# Side-chain replacements in a minibinder against a clostridial ABC transporter domain-containing protein

The target is an ABC transporter domain-containing protein from Clostridia.

Target sequence: MLLIKHLYHKYTREFYALYDVNMEVADGERVALVGADDSGKTSLLRIISKLEKPSKGEVYLKDRPLRKVNFRSDINAGYVPATPVFLENKTVYENLKFILSERKISPMEIESKINEAIIDFSLEKIKDEKISNLTVEEKYILSLIRLTFRKLDFLMVDNIFEHLSEFYIEIIEELINRLVGPNTTLLLATTDEKIADRFCKRKIYFKSGSIVSPNEYAE

Starting binder: MENLTAEEMKEFAEALYILSMEGAGEEILEYYGLTWEEFKKLIKKYAEKYPDFSDAFKNDLEIIEEYFE

This is the structural model for those sequences.
Amino acid sequence: MLLIKHLYHKYTREFYALYDVNMEVADGERVALVGADDSGKTSLLRIISKLEKPSKGEVYLKDRPLRKVNFRSDINAGYVPATPVFLENKTVYENLKFILSERKISPMEIESKINEAIIDFSLEKIKDEKISNLTVEEKYILSLIRLTFRKLDFLMVDNIFEHLSEFYIEIIEELINRLVGPNTTLLLATTDEKIADRFCKRKIYFKSGSIVSPNEYAE
Amino acid sequence: MENLTAEEMKEFAEALYILSMEGAGEEILEYYGLTWEEFKKLIKKYAEKYPDFSDAFKNDLEIIEEYFE
Repeated sequence: MLLIKHLYHKYTREFYALYDVNMEVADGERVALVGADDSGKTSLLRIISKLEKPSKGEVYLKDRPLRKVNFRSDINAGYVPATPVFLENKTVYENLKFILSERKISPMEIESKINEAIIDFSLEKIKDEKISNLTVEEKYILSLIRLTFRKLDFLMVDNIFEHLSEFYIEIIEELINRLVGPNTTLLLATTDEKIADRFCKRKIYFKSGSIVSPNEYAE
Repeated sequence: MENLTAEEMKEFAEALYILSMEGAGEEILEYYGLTWEEFKKLIKKYAEKYPDFSDAFKNDLEIIEEYFE
């Protein structure tokens, strides 16, 4: 799925967000990026999602240079940033509806998919609430629910577990397990090794913009 | 929309990109009362006004345009 060769990224002339990053992720693999805030995990995900250009180095998705990848036609990708993205002044229901407003889906099919999601994820109490009235936990859950409407090849999740109760982590776990089938690749950034072990089978440790061994990460 | 700081406009363009990956690019622009052409003109104005962010705004246009072809 992913191959990264000698990746560098500078925020300023003096500071590398990423320094000589080399890694690969196989198709269908679940990999955690583990590190403190500012360790480079977010910068890496933003580069892979094409939100930032690296200073130098190469990124390949399914053996294609990242610049040549379209995340709808070539690789169906989802990205859940640490700050949730919504139409804040519209309801939960309306936010789900506009994602399904593809020209080839009938209004009846749209309504059916939304109602199924509401029942499956127990959204009945909040479906008519404006997004601006929701907690951040509810927004993370809805970000993942929006992605269930498509089959994904690649899912990127950026540090959405901080300060969550077990109740919300269990809901997020069910959602990620629905999104990440045997042919779906997961790249999940977290500060918490317990989260990494819960969601992923392999951990890659980041410290000060570089990949480090588990021993070096510990101290 | 036109009264945003450079940073706020960059954040909006990134949000537009993320939601466009989900299939909602045109719906988002309609929600804010913009056509794609109007949005391109707006981002070009910000790129001219804020040289420190000029390359970032150009990258945002290049990325988002893939979903409006």

All structures and binding effects here come from computation, not experiment.

## Round 1: A24L+E26R+Y31E

In the starting binder, our first reference, A24 rests against target F98 and I99, Y31 against L87 and K90, and E26 has no steady partner. With A24L+E26R+Y31E in place, the binder is predicted to outperform the reference.

L24 contacts target L87 and F98, E31 forms a salt bridge with K90 while touching F98, and R26 stays unengaged. Fuller hydrophobic packing and the new charge pair are both plausible causes, but their effects can't be separated. This variant becomes the reference.

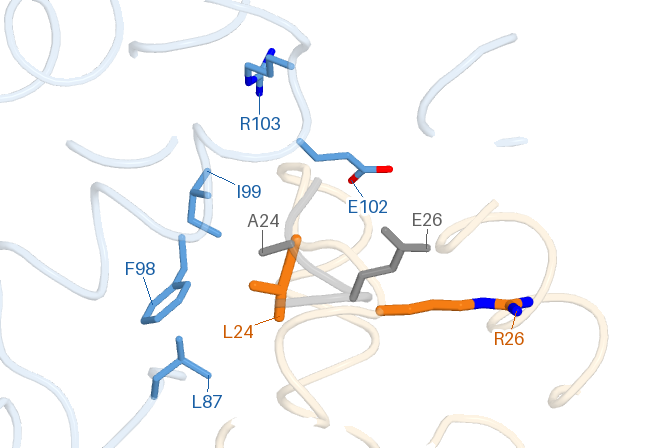
A24L and E26R near target L87, F98, I99 and E102, with old side chains gray, new ones orange and target residues blue. Only one of the repeated predictions is pictured each time, with dashes for its possible hydrogen bonds; the discussion ignores those that don't recur across predictions.

## Round 2: E31R

Binder E31 pairs with target K90 and leans on F98. Comparing E31R with the reference on predicted binding, the advantage goes to the reference by a wide margin.

R31 touches target N89 instead, and binder L19 loses L87 and I99. Reversing the charge removes the salt bridge and probably makes K90 a repulsive neighbor. E31 stays.

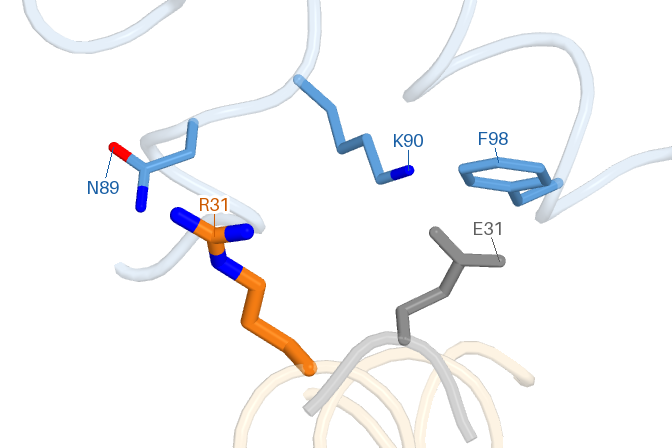
E31R with target N89, K90 and F98.

## Round 3: I18K+L19I+L24F

Binder I18 contacts target L51, Y79, P81 and V85; L19 contacts V85, F86, L87 and I99; and L24 contacts L87 and F98. Swap in I18K+L19I+L24F and the binder is expected to end up much weaker.

The variant has no reliable placement on the target. Burying a lysine among nonpolar residues is an obvious suspect, though the shape changes at 19 and 24 could also matter. None is kept.

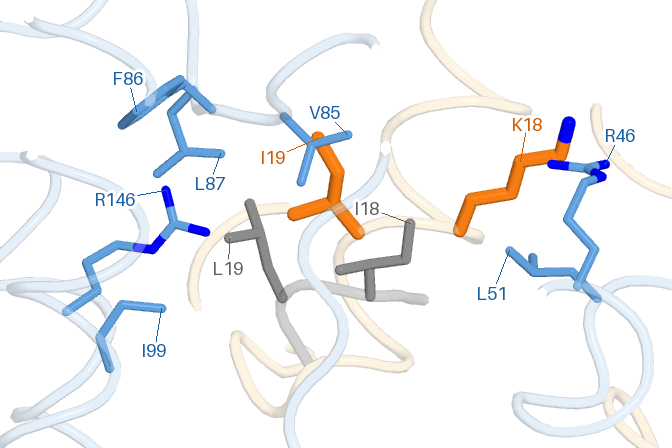
I18K and L19I, laid onto the earlier design's pose, near target L51, V85, F86 and L87.

## Round 4: S20W+E31D+Y32K

Binder S20 has a backbone hydrogen bond with target R72, E31 pairs with K90, and Y32 hydrogen-bonds to N89. With S20W+E31D+Y32K applied, predicted binding is sharply reduced.

No trustworthy arrangement emerges, so explanations are guesses. Tryptophan may not fit where serine does, aspartate may fall short of target K90, and lysine adds positive charge in that same neighborhood. The reference stands.

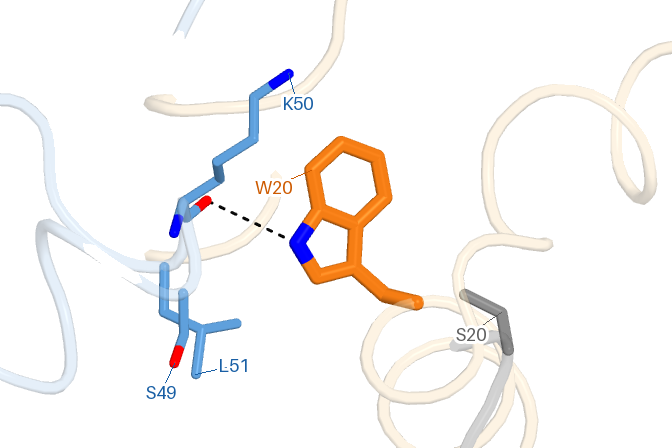
S20W with target S49, K50 and L51.

## Round 5: L16P+Y17N+I63M

Binder L16 grazes target L87, Y17 hydrogen-bonds to the S49 backbone and lies against L51, and I63 touches K50. When L16P+Y17N+I63M is introduced into the reference, modelled binding declines steeply.

The binder's position becomes uncertain. Proline could disrupt the first helix, and asparagine lacks tyrosine's reach and ring, but no single replacement can be blamed. The set is dropped.

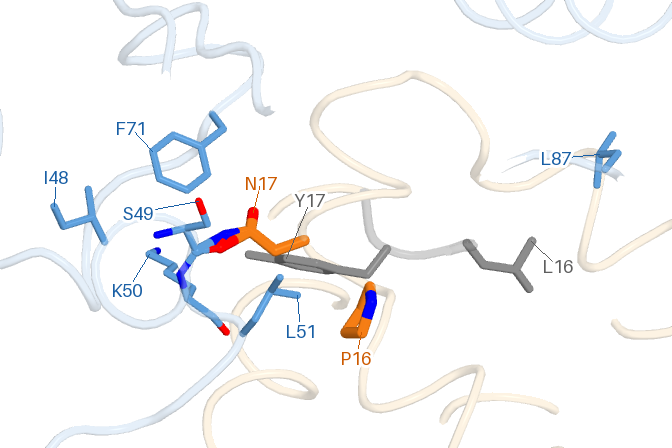
Y17N and L16P near target S49, K50, L51 and L87.

## Round 6: E14K+G23D+D60N

Binder E14 forms a salt bridge with target R46 and touches L51. G23, in a loop, just brushes R72, I99 and E102, while D60 has no steady contact. With E14K+G23D+D60N in place, the binder is predicted to underperform the reference badly.

Again there is no dependable complex to inspect. K14 would face the like-charged target R46, and D23 could strain the loop or repel target E102. The reference is unchanged.

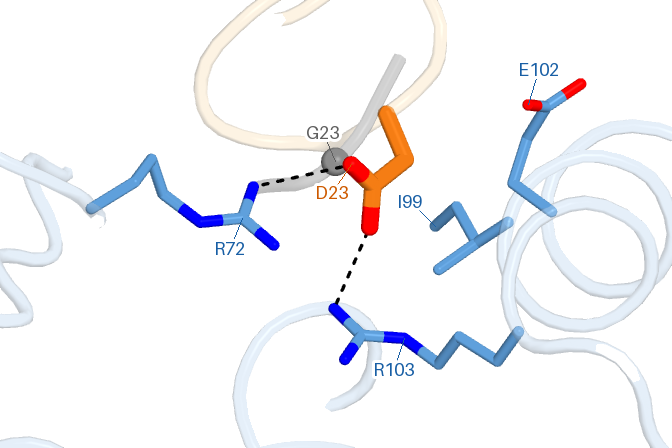
G23D with target R72, I99, E102 and R103.

## Round 7: L24Y

Binder L24 sits against target L87 and F98. Between L24Y and the reference, predicted binding favors the reference.

Y24 keeps those partners and adds target I99, but binder I18 loses V85, and L19 loses L87 and I99. The larger ring likely makes room for itself at the first helix's expense, so more contact at one position need not improve the whole. Leucine stays.

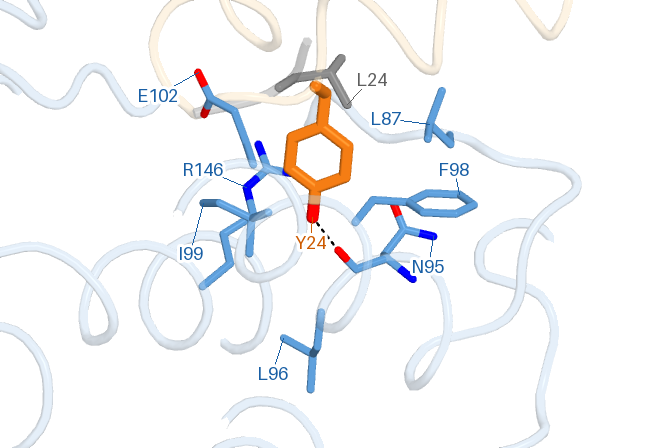
L24Y among target L87, N95, F98 and I99.

## Round 8: I28L

Binder I28 touches target L87 and F98. Swap in I28L and you get a binder predicted to be much stronger.

L28 touches only target L87, but the whole binder shifts. Its E22 gains a salt bridge with target R150, L24 reaches I99, and the M21 backbone hydrogen-bonds to R72, while A15 and L19 give up some contact. Moving the side chain's branch point outward may let the helices settle more favorably. This is the new reference.

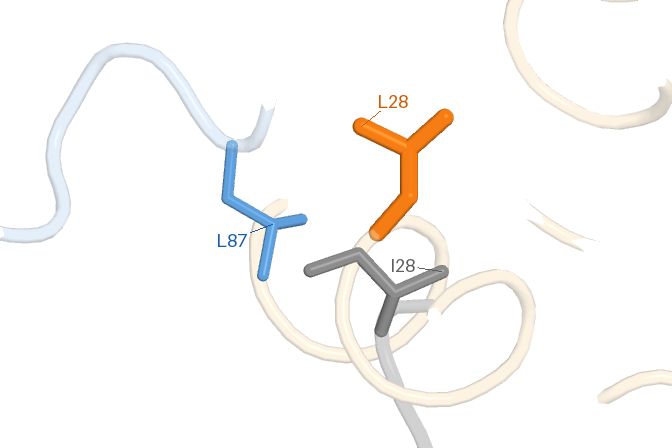
I28L beside target L87, with the old binder laid onto the new pose.

## Round 9: F39Y

F39, in the binder's third helix, has no steady contact with the target. With F39Y applied, binding is expected to be reduced.

Y39 has no steady partner either. Elsewhere, binder E31 trades target K90 for N89, and the M21 backbone loses its bond to R72. The added hydroxyl might disturb the binder's own packing, but the contacts offer no direct explanation. F39 is retained.

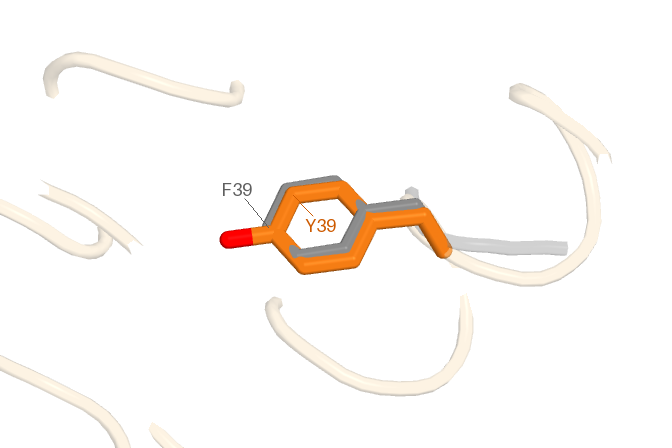
F39Y, with no target residue close enough to be drawn.

## Round 10: L28M+E31R+E62A

Binder L28 contacts target L87, E31 touches K90, and E62 forms a salt bridge with K53. When L28M+E31R+E62A is introduced, computed binding falls heavily.

M28 still meets target L87, R31 turns to N89, and A62 has no lasting contact. E31R is costly alone in round 2, so it is a likely contributor, perhaps compounded by the lost salt bridge. Methionine's own effect is unresolved, and nothing is carried forward.

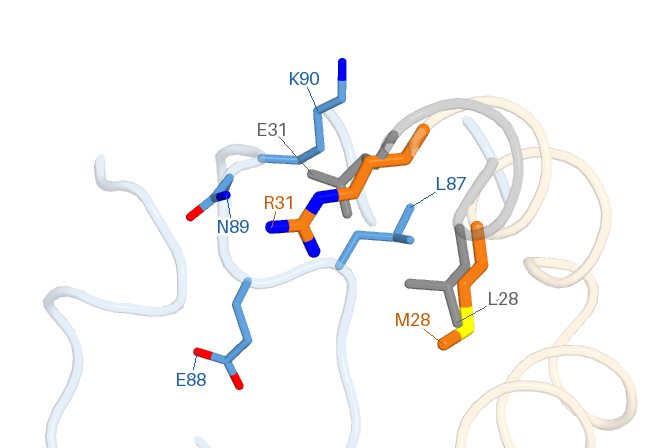
E31R and L28M with target L87, E88, N89 and K90.

## Round 11: E14P+A15D+Y17V

Binder E14 pairs with target R46, A15 lightly touches V85, and Y17 bonds to the S49 backbone. Both E14 and Y17 also contact L51. With E14P+A15D+Y17V in place, the binder falls far below the reference in predicted binding.

Its placement can't be established with confidence. All three new residues suit a helix less well than the old ones, and the side chains that bond to target R46 and S49 are gone. Either problem could be responsible. The reference stays.

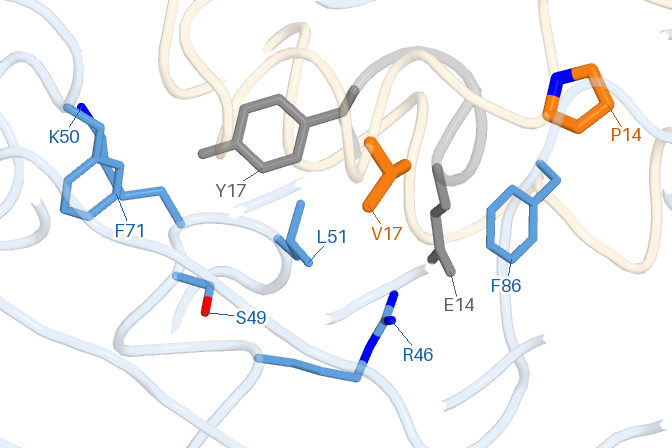
Y17V and E14P near target R46, S49, K50 and L51.

## Round 12: A15Q+K45E+Y67F

Binder A15 only skims target V85, and K45 has no steady partner. Binder Y67 lies against target N70 and R72 and hydrogen-bonds to the F71 backbone. Set A15Q+K45E+Y67F against the reference, and the predicted binding advantage goes to the variant.

Q15 makes firmer contact with target V85, F67 rests on R72 and bonds to it through the backbone, and E45 remains unengaged. Binder M21 also gains target A77, while E31 moves from K90 to N89. Better packing may explain the gain, though no replacement is isolated. All three enter the reference.

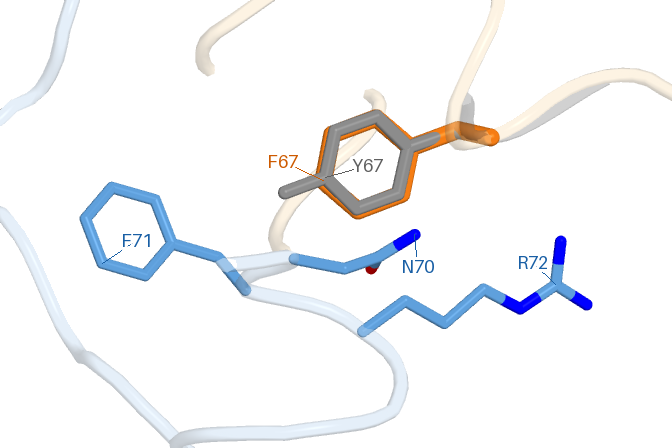
Y67F with target N70, F71 and R72.

## Round 13: Q15M

Binder Q15 lies against target V85. Swap in Q15M and the binder is predicted to bind about as well as the reference.

M15 keeps that contact, and the binder's M21 backbone gains a hydrogen bond to target R150. The tie suggests that glutamine's amide is dispensable and either long side chain can cover V85. The reference keeps Q15.

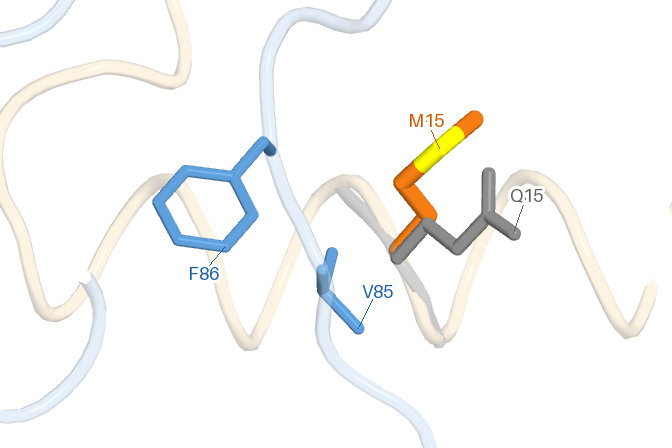
Q15M with target V85 and F86.

## Round 14: M21Q+D60F+I63M

Binder M21 nestles against target F71, A77 and Y79, D60 is in slight contact with L51, and I63 touches K50. With M21Q+D60F+I63M applied, expected binding is greatly reduced.

Q21 leaves that hydrophobic pocket, making only a backbone hydrogen bond with target R72. F60 meets L51 and M63 keeps K50, but binder E66 loses its salt bridge to K50. The vacated pocket is a plausible cause, although the replacements are confounded. They are discarded.

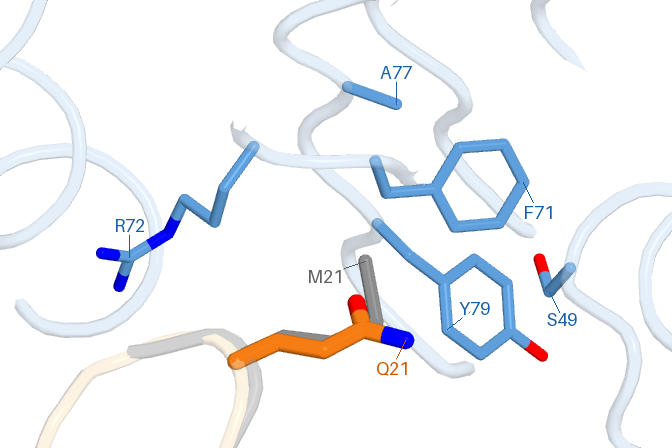
M21Q near target F71, R72, A77 and Y79.

## Round 15: I63E

Binder I63 rests against target K50. When I63E is introduced into the reference, predicted binding declines strongly.

E63 keeps the contact and adds a salt bridge with K50, yet binder N59 and E62 lose their bonds to target R67, and E31 loses N89. The new charge pair probably fails to repay the loss of isoleucine's nonpolar bulk, especially as binder E66 already pairs with K50 in the reference. I63 stays.

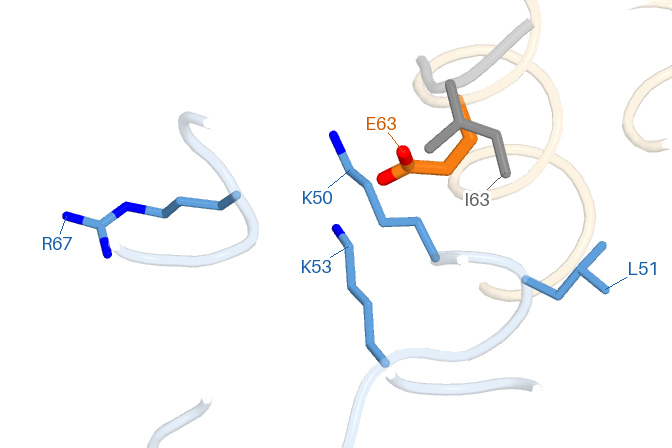
I63E with target K50, L51, K53 and R67.

## What this target wants from a binder

The best design comes from round 12 and carries A15Q+A24L+E26R+I28L+Y31E+K45E+Y67F. It is predicted to bind far better than the start, with a confidently modelled interface.

Final binder: MENLTAEEMKEFAEQLYILSMEGLGRELLEEYGLTWEEFKKLIKEYAEKYPDFSDAFKNDLEIIEEFFE

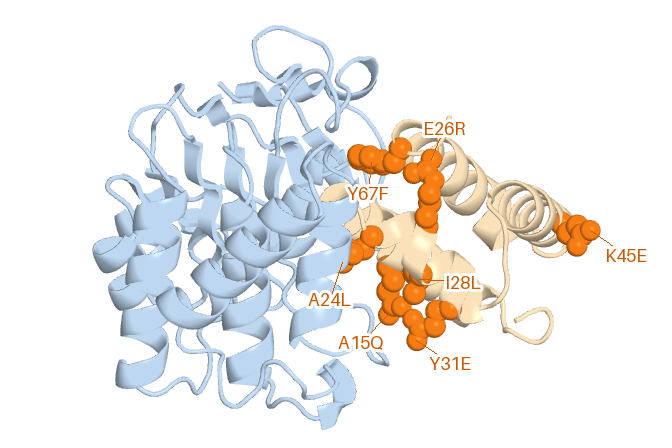
The final complex, with the target pale blue, the binder pale orange and side chains that differ from the start as orange spheres.

The predictions favor a hydrophobic center. Binder I18, L19 and M21 cover target F71, A77, Y79, V85 and F86, although these positions are only tested in combinations. Beside them, leucine beats tyrosine at 24, facing target L87, F98 and I99, and leucine is strongly preferred to isoleucine at 28. Glutamine and methionine serve equally at 15.

Around that center, the favored design places acidic residues opposite the target's basic ones: binder E14 with R46, E22 with R150, E62 with R67 and E66 with K50. Glutamate also fares much better than arginine at 31, near target N89 and K90. Binder Y17 and N59 hydrogen-bond to the target backbone at S49 to L51, while I63 and F67 lay nonpolar surfaces against target K50 and R72.

The predictions argue against glutamate at 63, despite its salt bridge, and against tyrosine at 39, away from the interface. Less conclusively, since the evidence comes from combined replacements, they also disfavor proline in the first helix, lysine at 14, and polar or charged side chains at 18 and 21.